# Side-chain replacements in a minibinder against SCO5314

Target, the uncharacterized protein SCO5314 from Streptomyces coelicolor: MHHTLIVARMAPGAAPDIAKVFAESDSGELPHLVGVNRRSLFEFGDGVYLHLIESDEDPAPTIGRLTGHPEFRQVSERLEPYVSAYDPATWRGPKDAMARCFYRWERTPAG

Starting minibinder, 74 residues: SLAELYRRAKDELSRKADRLQEAWDENPEELGMTEEELYEILGVAYILRMRLSFRAKAAERAEAAAEGEGEESN

A model of the two together, with the target as the first chain:
């Protein structure tokens, strides 16, 4: 299981709007094409957006290839009023919003 | 303003991308372009569009902060 954490800025009060965008998009082909098993969206503090993707493989190469797909373009446009890069100066593509994992622990089942 | 400049550039890019999509939808064989190649080209266009959008929003935030400071001081 691969975990991808996207970090961005979100507009005040935008949580229900963002959730609606993904609820509609997640009924389409994108989750299947990327290999998403679970998507979780979090709001933290004053305007911090956290987006956890759980998938069998690293989704970054596939997301990079799909930025021109009609469903991806639609999500991008529909999120535009609500979500923006955490640091616009360093963002050159979706991968740049992905946090670096520097520690992981998993409980190993007994036996 | 800087925000307006970035926003105008973003909008022009969107219009160009839309026209390419429309041309491809009308007659993909005349363009000699596969759907995969179209999505590669539009993907680059949409990345640039997103960068311009993010820059416009950052400029708007900077303008709003400066205006709030000026009004409080008066």
């Amino acid at each position: 299981m691969h975990h991808t954490l996207i970090v961005a800025r979100m507009a005040p009060g935008a949580a229900p709007d963002i959730a609606k965008v993904f609820a509609e998009s997640d009924s389409g082909e994108l989750p299947h094409l990327v290999g998403v098993n679970r998507r979780s969206l979090f709001e933290f503090g004053d305007g911090v957006y956290l987006h956890l993707i759980e998938s069998d493989e690293d989704p970054a190469p596939t997301i990079g290839r799909l930025t021109g797909h009609p469903e991806f373009r639609q999500v991008s446009e529909r999120l535009e009023p609500y979500v923006s890069a955490y640091d616009p100066a360093t963002w050159r593509g979706p991968k740049d919003a992905m946090a670096r994992c520097f520690y992981r622990w998993e409980r190993t089942p007994a036996g | 303003s800087l925000a307006e400049l970035y926003r105008r550039a973003k909008d022009e890019l969107s219009r160009k991308a839309d026209r390419l999509q429309e041309a491809w939808d009308e007659n993909p064989e005349e363009l000699g372009m596969t759907e995969e190649e179209l999505y590669e080209i539009l993907g680059v266009a949409y990345i640039l569009r997103m960068r311009l959008s993010f820059r416009a929003k950052a400029a708007e935030r900077a303008e709003a902060a400066a205006e709030g400071e000026g009004e409080e001081s008066n």

The site on the target runs from a loop at T67–H69, along a helix bearing R73, S76, E77 and E80, to a patch around P88, W91 and P94. The binder lays its second helix across this surface, while K10 and Q21 reach in from its first helix.

All structures and binding effects described here are computed predictions, and none is a measurement. Each candidate is built on the incumbent, the best design so far, and compared with it. Replacements are always in the binder.

## 1. S53R/R55F

Binder S53 lies against target E80 and hydrogen-bonds to it, while R55 rests on target A89. The candidate ranks worse than the starting design.

R53 forms a salt bridge with E80 and hydrogen-bonds to the target backbone at E80 and V83, but F55 finds no steady partner. The binder shifts, losing hydrogen bonds to target R73 and E77. That shift may outweigh the gains, and either replacement could cause it.

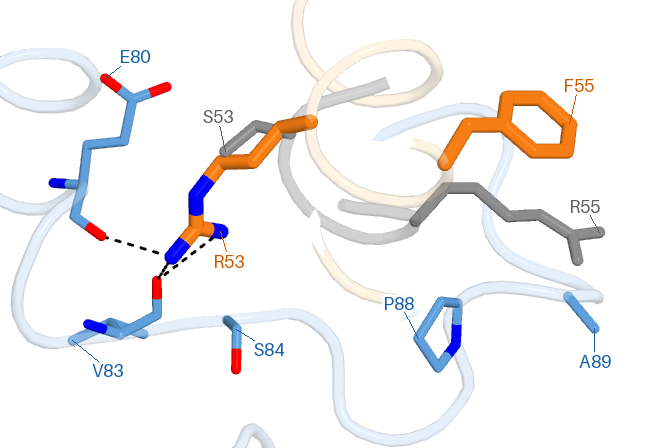
S53R/R55F near target E80, V83, S84 and A89, with old side chains in gray, new ones in orange and target residues in blue. The close-ups each come from a single predicted structure, whose polar contacts are dashed; the text counts only contacts that most of the models share.

## 2. Y39S/K57H

Y39 covers target G68, H69 and P70, and K57 hydrogen-bonds to the target backbone at E80 and V83. Together the replacements are predicted to weaken binding.

S39 only grazes target R65 and G68. H57 keeps the bond to E80 and touches target P81 and S84. Serine may be too small to cover the loop, though the pair does not isolate its effect.

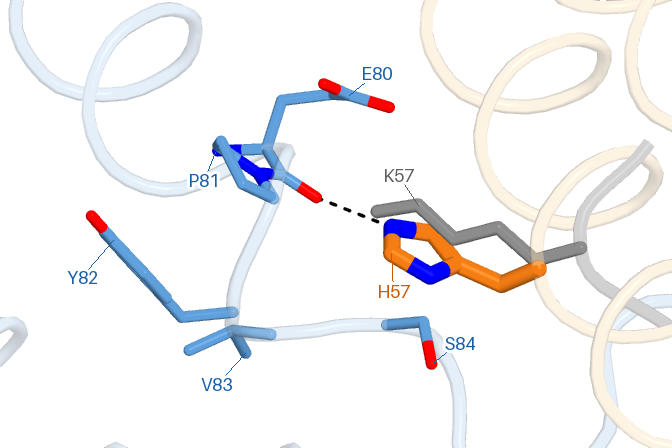
K57H beside the target segment from E80 to S84.

## 3. S53H

Histidine replaces the serine that hydrogen-bonds to target E80. The candidate comes out far behind in the prediction. Its placement on the target is too uncertain for contacts to explain the result, and the starting design remains the incumbent.

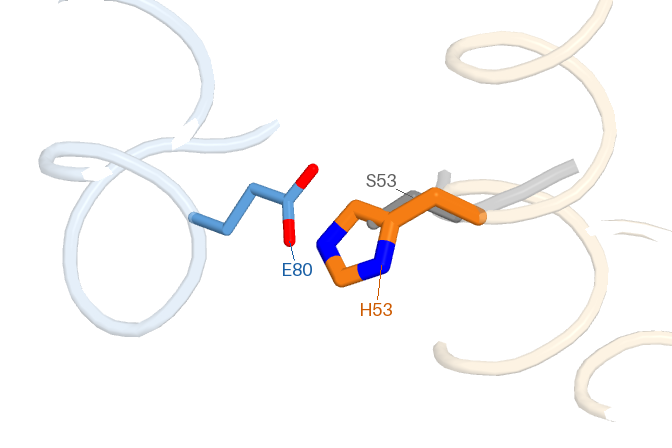
S53H with target E80.

## 4. Y46N

Y46 lies across target R73 and E77 and hydrogen-bonds to E77. Asparagine here is predicted to strengthen binding greatly, and Y46N is carried forward.

N46 still touches R73 and now hydrogen-bonds to target S76 and the backbone of target T67. Binder D18 gains a salt bridge with R73, and binder R49 settles against E77. The short amide probably fits between the target's loop and helix, satisfying polar groups that the tyrosine leaves unused.

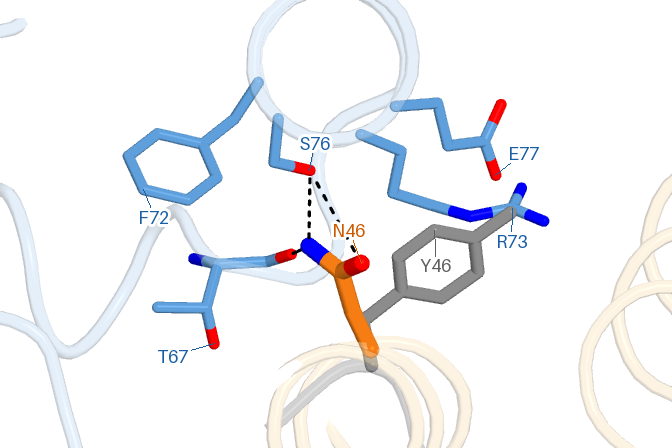
Y46N among target T67, R73, S76 and E77.

## 5. R51S/S53L

R51 touches target W91 and R92, which puts two positive charges close together, and S53 hydrogen-bonds to target E80. This candidate probably ranks worse, so the incumbent stays.

S51 keeps contact with W91 but leaves R92, and binder R55 now sits near that charge instead. L53 touches E80 without a hydrogen bond. A nonpolar side chain may suit the carboxylate poorly, but the two effects cannot be separated.

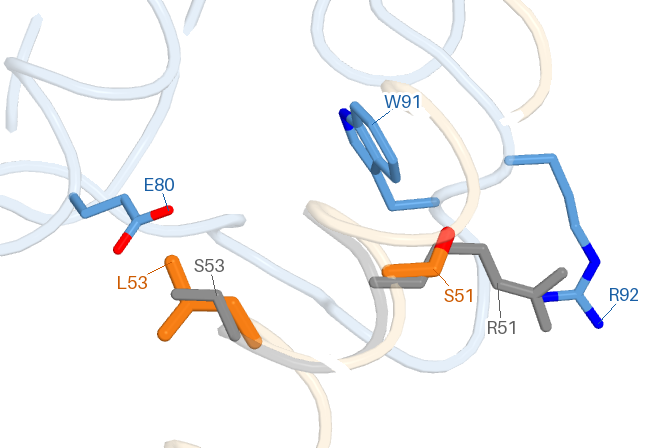
R51S/S53L with target E80, W91 and R92.

## 6. S53R

Arginine, this time alone, replaces the serine bonded to target E80. The candidate ranks far worse.

R53 touches E80 but forms no salt bridge, bonding instead to the backbone of target S76. Binder K10 loses its packing against E80, as does binder R49 against target E77. The long cation seems to disturb neighbors that already serve these acidic residues.

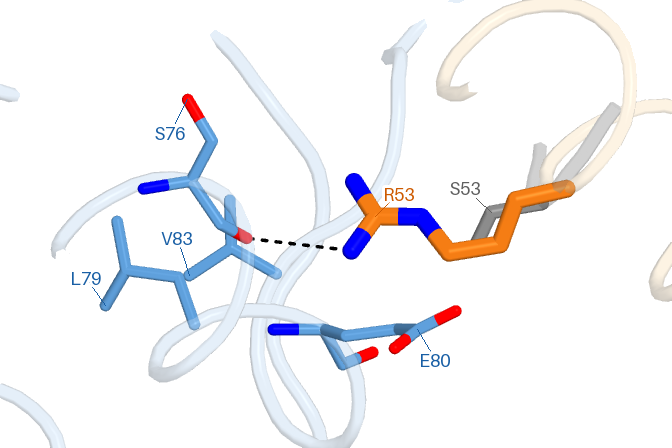
S53R near target S76, L79, E80 and V83.

## 7. R49K/R55N

R49 hydrogen-bonds to target S76 and leans on E77, whereas R55 only brushes target P88 and A89. The prediction is essentially unchanged, and neither replacement is kept.

Neither K49 nor N55 holds a steady contact, and the salt bridges from binder K10 to target E80 and from binder D18 to target R73 disappear. The contacts do not explain why these losses cost so little.

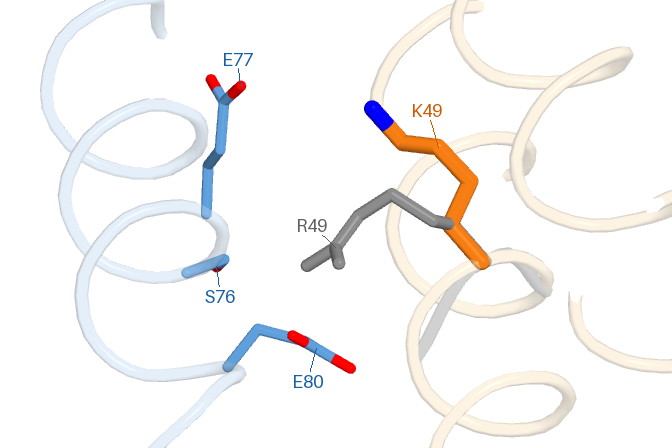
R49K with target S76, E77 and E80.

## 8. N46F/S53A

N46 hydrogen-bonds to target T67 and S76, and S53 to target E80. The pair is predicted to diminish binding sharply.

F46 lies against target F72, R73, S76 and E77, and A53 still touches E80, but neither side chain can make the former hydrogen bonds. Nonpolar contact appears to be a poor substitute. This agrees with the advantage of asparagine over tyrosine at 46, although S53A may share the cost.

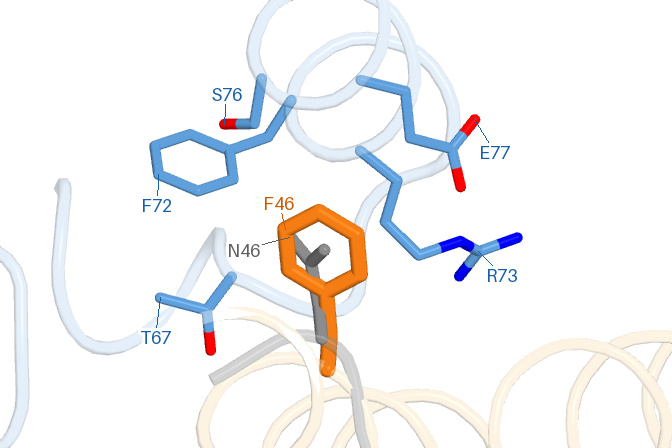
N46F among target T67, F72, R73, S76 and E77.

## 9. K57F

K57 donates hydrogen bonds to the target backbone at E80 and V83. With phenylalanine, the candidate comes out slightly behind in the prediction.

F57 rests on target S84. Binder I47 loses contact with target P94, and binder R61 with target R9. The rigid ring may fit a little awkwardly, and the small penalty suggests that the lysine's hydrogen bonds matter little.

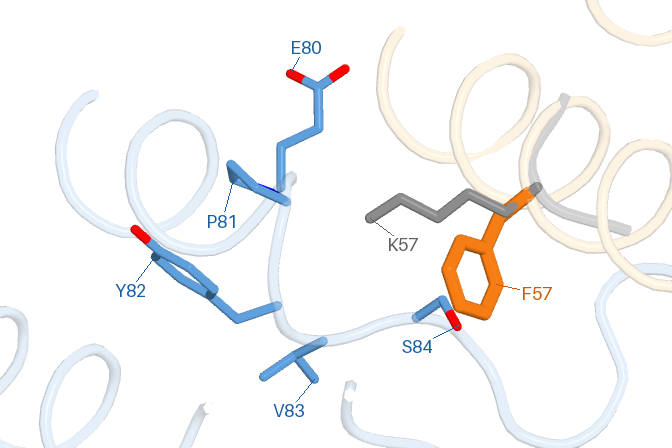
K57F alongside target residues E80 to S84.

## 10. Y39I

Isoleucine replaces the tyrosine that spans target G68, H69 and P70. The candidate ranks better and becomes the incumbent, carrying Y39I/N46 in place of the two original tyrosines.

I39 keeps G68 and H69 and gives up P70, so added contacts do not account for the gain. A compact hydrophobic side chain may fit this loop more easily than tyrosine while covering more of it than serine.

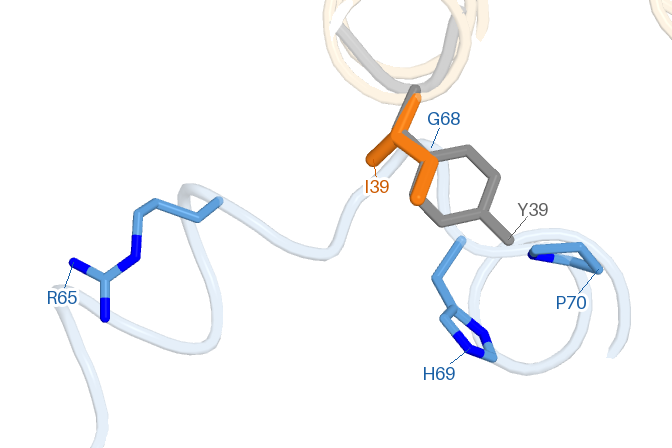
Y39I by target R65, G68, H69 and P70.

## 11. I47T

I47 nestles against target T67, W91 and P94. Threonine ranks about level with it, and the incumbent stands.

T47 makes only glancing contact with target T67 and W91–G93. Binder Q21 loses its hydrogen bond to target R73, while binder L42 picks up target G68. Close packing at 47 is apparently not essential.

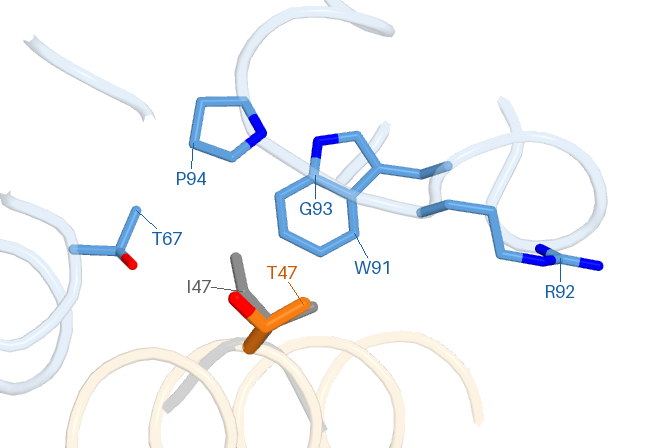
I47T with target T67, W91, R92, G93 and P94.

## 12. S53H

Histidine again replaces the serine bonded to target E80, now in a binder carrying I39 and N46. The replacement is predicted to weaken binding.

H53 touches E80 and bonds to its backbone. Elsewhere, binder K10 loses packing with E80, binder I47 with target W91, and binder Q21 its bond to target R73. Despite some new loop contacts, accommodating the ring seems to unsettle the wider interface.

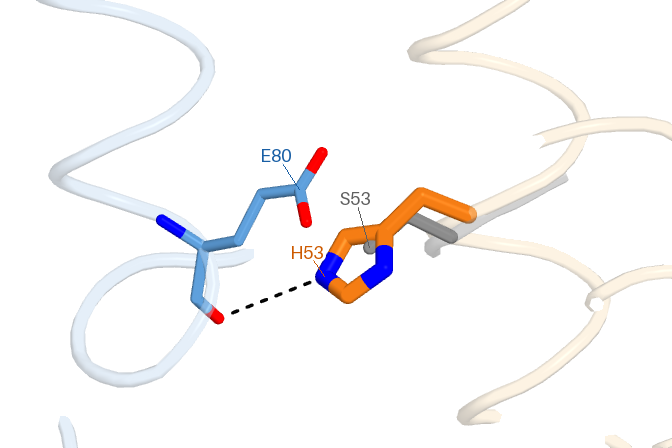
S53H next to target E80.

## 13. I47M

Methionine replaces the isoleucine touching target T67, W91 and P94. Predicted binding hardly changes, so I47 stays.

M47 meets the same target residues. A flexible hydrophobic chain seems to serve as well as a branched one, which, with the threonine result, points to a tolerant position.

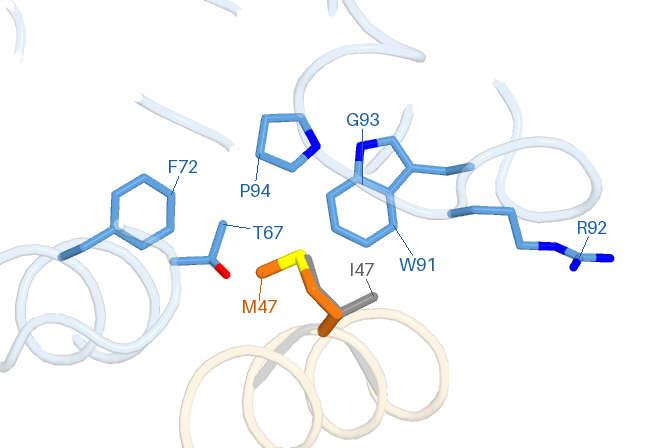
I47M near target T67, F72, W91 and P94.

## 14. S53Q

Glutamine takes the place of the serine hydrogen-bonded to target E80. The candidate comes out roughly even in the prediction and is not adopted.

Q53 touches E80 without the hydrogen bond, and binder K57 moves its backbone bond from target E80 to P81. Neither small size nor the serine's bond therefore looks essential. Being neutral, polar and flexible may let glutamine fit where arginine and histidine fare poorly.

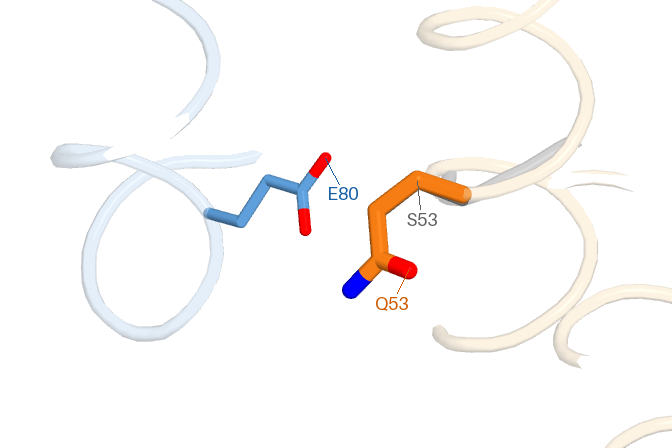
S53Q beside target E80.

## 15. S14K/A17I

On the binder's first helix, S14 has no steady target contact and A17 only skims target R73. The pair is predicted to boost binding, and both replacements join the incumbent.

K14 lies against target E77 and forms a salt bridge with it, while I17 presses on R73. Binder G43 gains a backbone hydrogen bond to target T67, though binder D18 loses its salt bridge with R73. The longer side chains probably help by spanning the gap to the target, but neither can be credited alone.

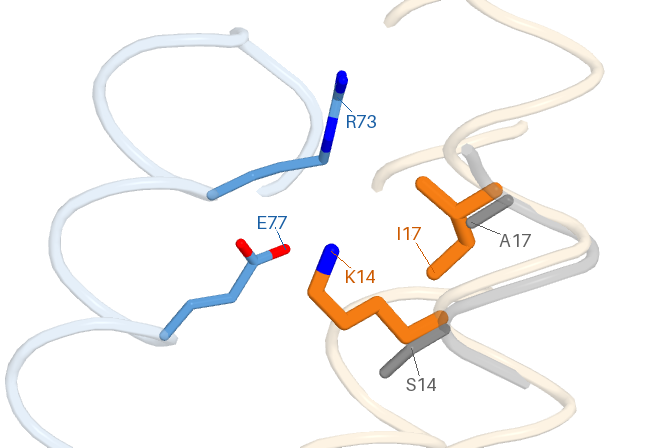
S14K/A17I with target R73 and E77.

## 16. M50W

M50 sits against target S76 and W91. The tryptophan candidate ranks worse.

W50 keeps both, adds target F72 and P94, and hydrogen-bonds to S76. However, binder G43 loses its bond to target T67, and binder F54 loses target P88. The large indole may gain its own contacts at the expense of the fit on either side.

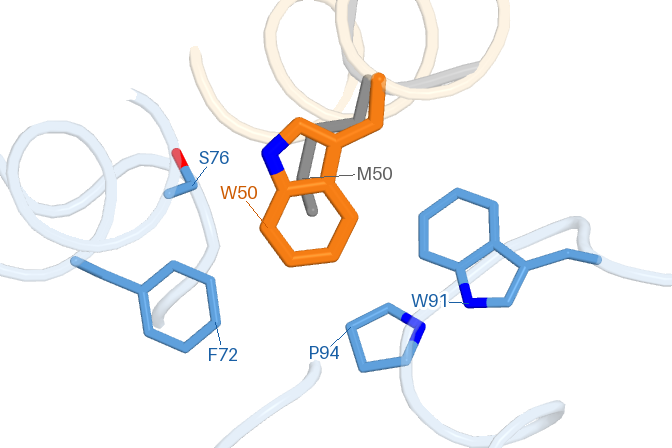
M50W among target F72, S76, W91 and P94.

## 17. K57L

In the incumbent, K57 touches target E80 and bonds to its backbone. Leucine leaves the ranking about where it is, and K57 is retained.

L57 just brushes target S84. Hydrogen bonds from binder G43 and S53 are lost, while binder R55 gains target P88 and A89 and binder R61 bonds to S84. These changes may offset one another, and the lysine again looks dispensable.

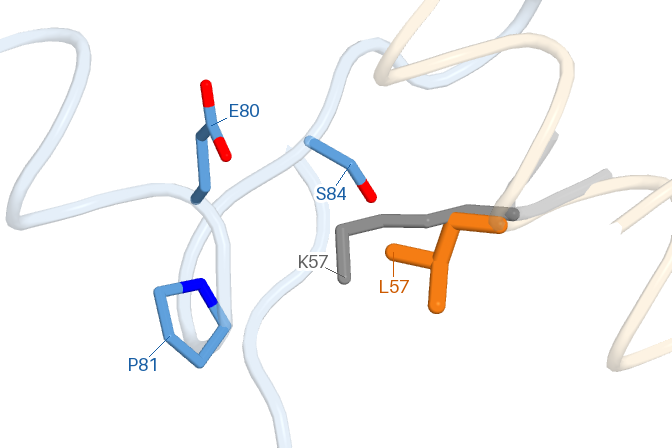
K57L near target E80, P81 and S84.

## 18. L42H/F54W

L42 leans on target R73, and F54 sits among target S84, A85, P88 and W91. The candidate comes out far behind in the prediction.

H42 still touches R73, and W54 keeps the phenylalanine's partners and adds target V83. Binder K14 loses its hold on target E77, although binder R49 and K57 gain salt bridges. A larger ring at 54 could displace the binder, or histidine could be a poorer neighbor for R73 than leucine; the pair leaves this open.

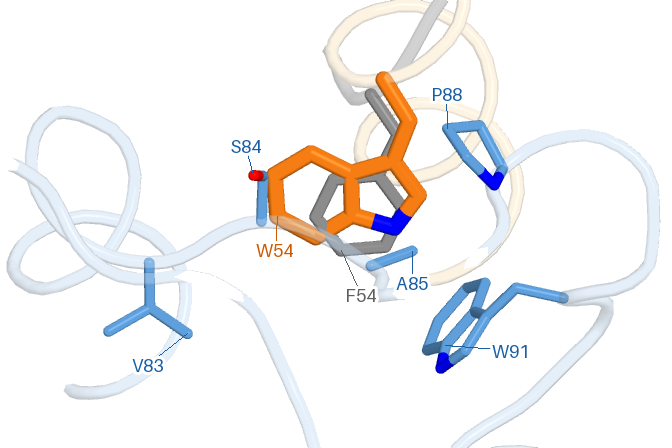
F54W with target V83, S84, A85, P88 and W91.

## The final design and what the target favors

The best design carries S14K/A17I/Y39I/Y46N. It ranks far better than the start, and its interface is predicted with confidence.

Final sequence: SLAELYRRAKDELKRKIDRLQEAWDENPEELGMTEEELIEILGVANILRMRLSFRAKAAERAEAAAEGEGEESN

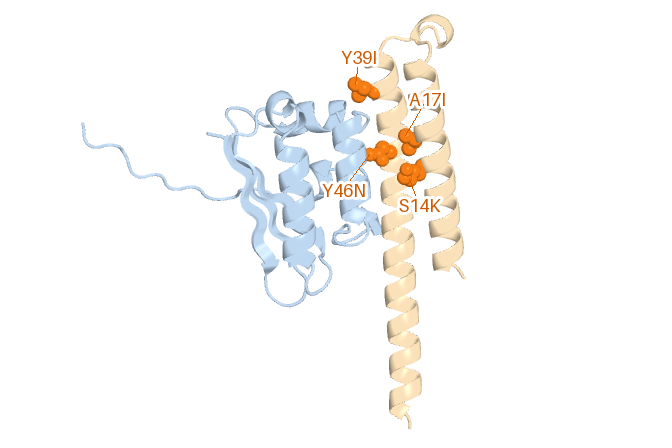
The whole final complex, with the target in pale blue, the binder in pale orange and side chains that differ from the start as orange spheres.

The predictions most clearly favor a short polar side chain at binder position 46, where asparagine links target S76 and the T67 backbone. At 39 they favor compact, hydrophobic isoleucine against target G68 and H69. On the first helix they favor K14 and I17 together, a cation for target E77 and an aliphatic group for target R73.

In the modelled interface, binder I47, M50 and F54 supply hydrophobic cover around target W91, and binder L42 flanks target R73. Binder K10 and R49 pair with target E80, beside which position 53 does best with a neutral polar residue, serine or glutamine. Position 47 tolerates threonine or methionine, and 57 tolerates leucine.

The predictions disfavor aromatic rings at 46, arginine or histidine at 53, tryptophan at 50 and, mildly, phenylalanine at 57. Y39S/K57H, L42H/F54W and probably R51S/S53L are disfavored as pairs. Along the second helix, added bulk often brings new contacts without improving predicted binding, and the favored place for longer side chains is the first helix, where the starting residues at 14 and 17 fall short of the target.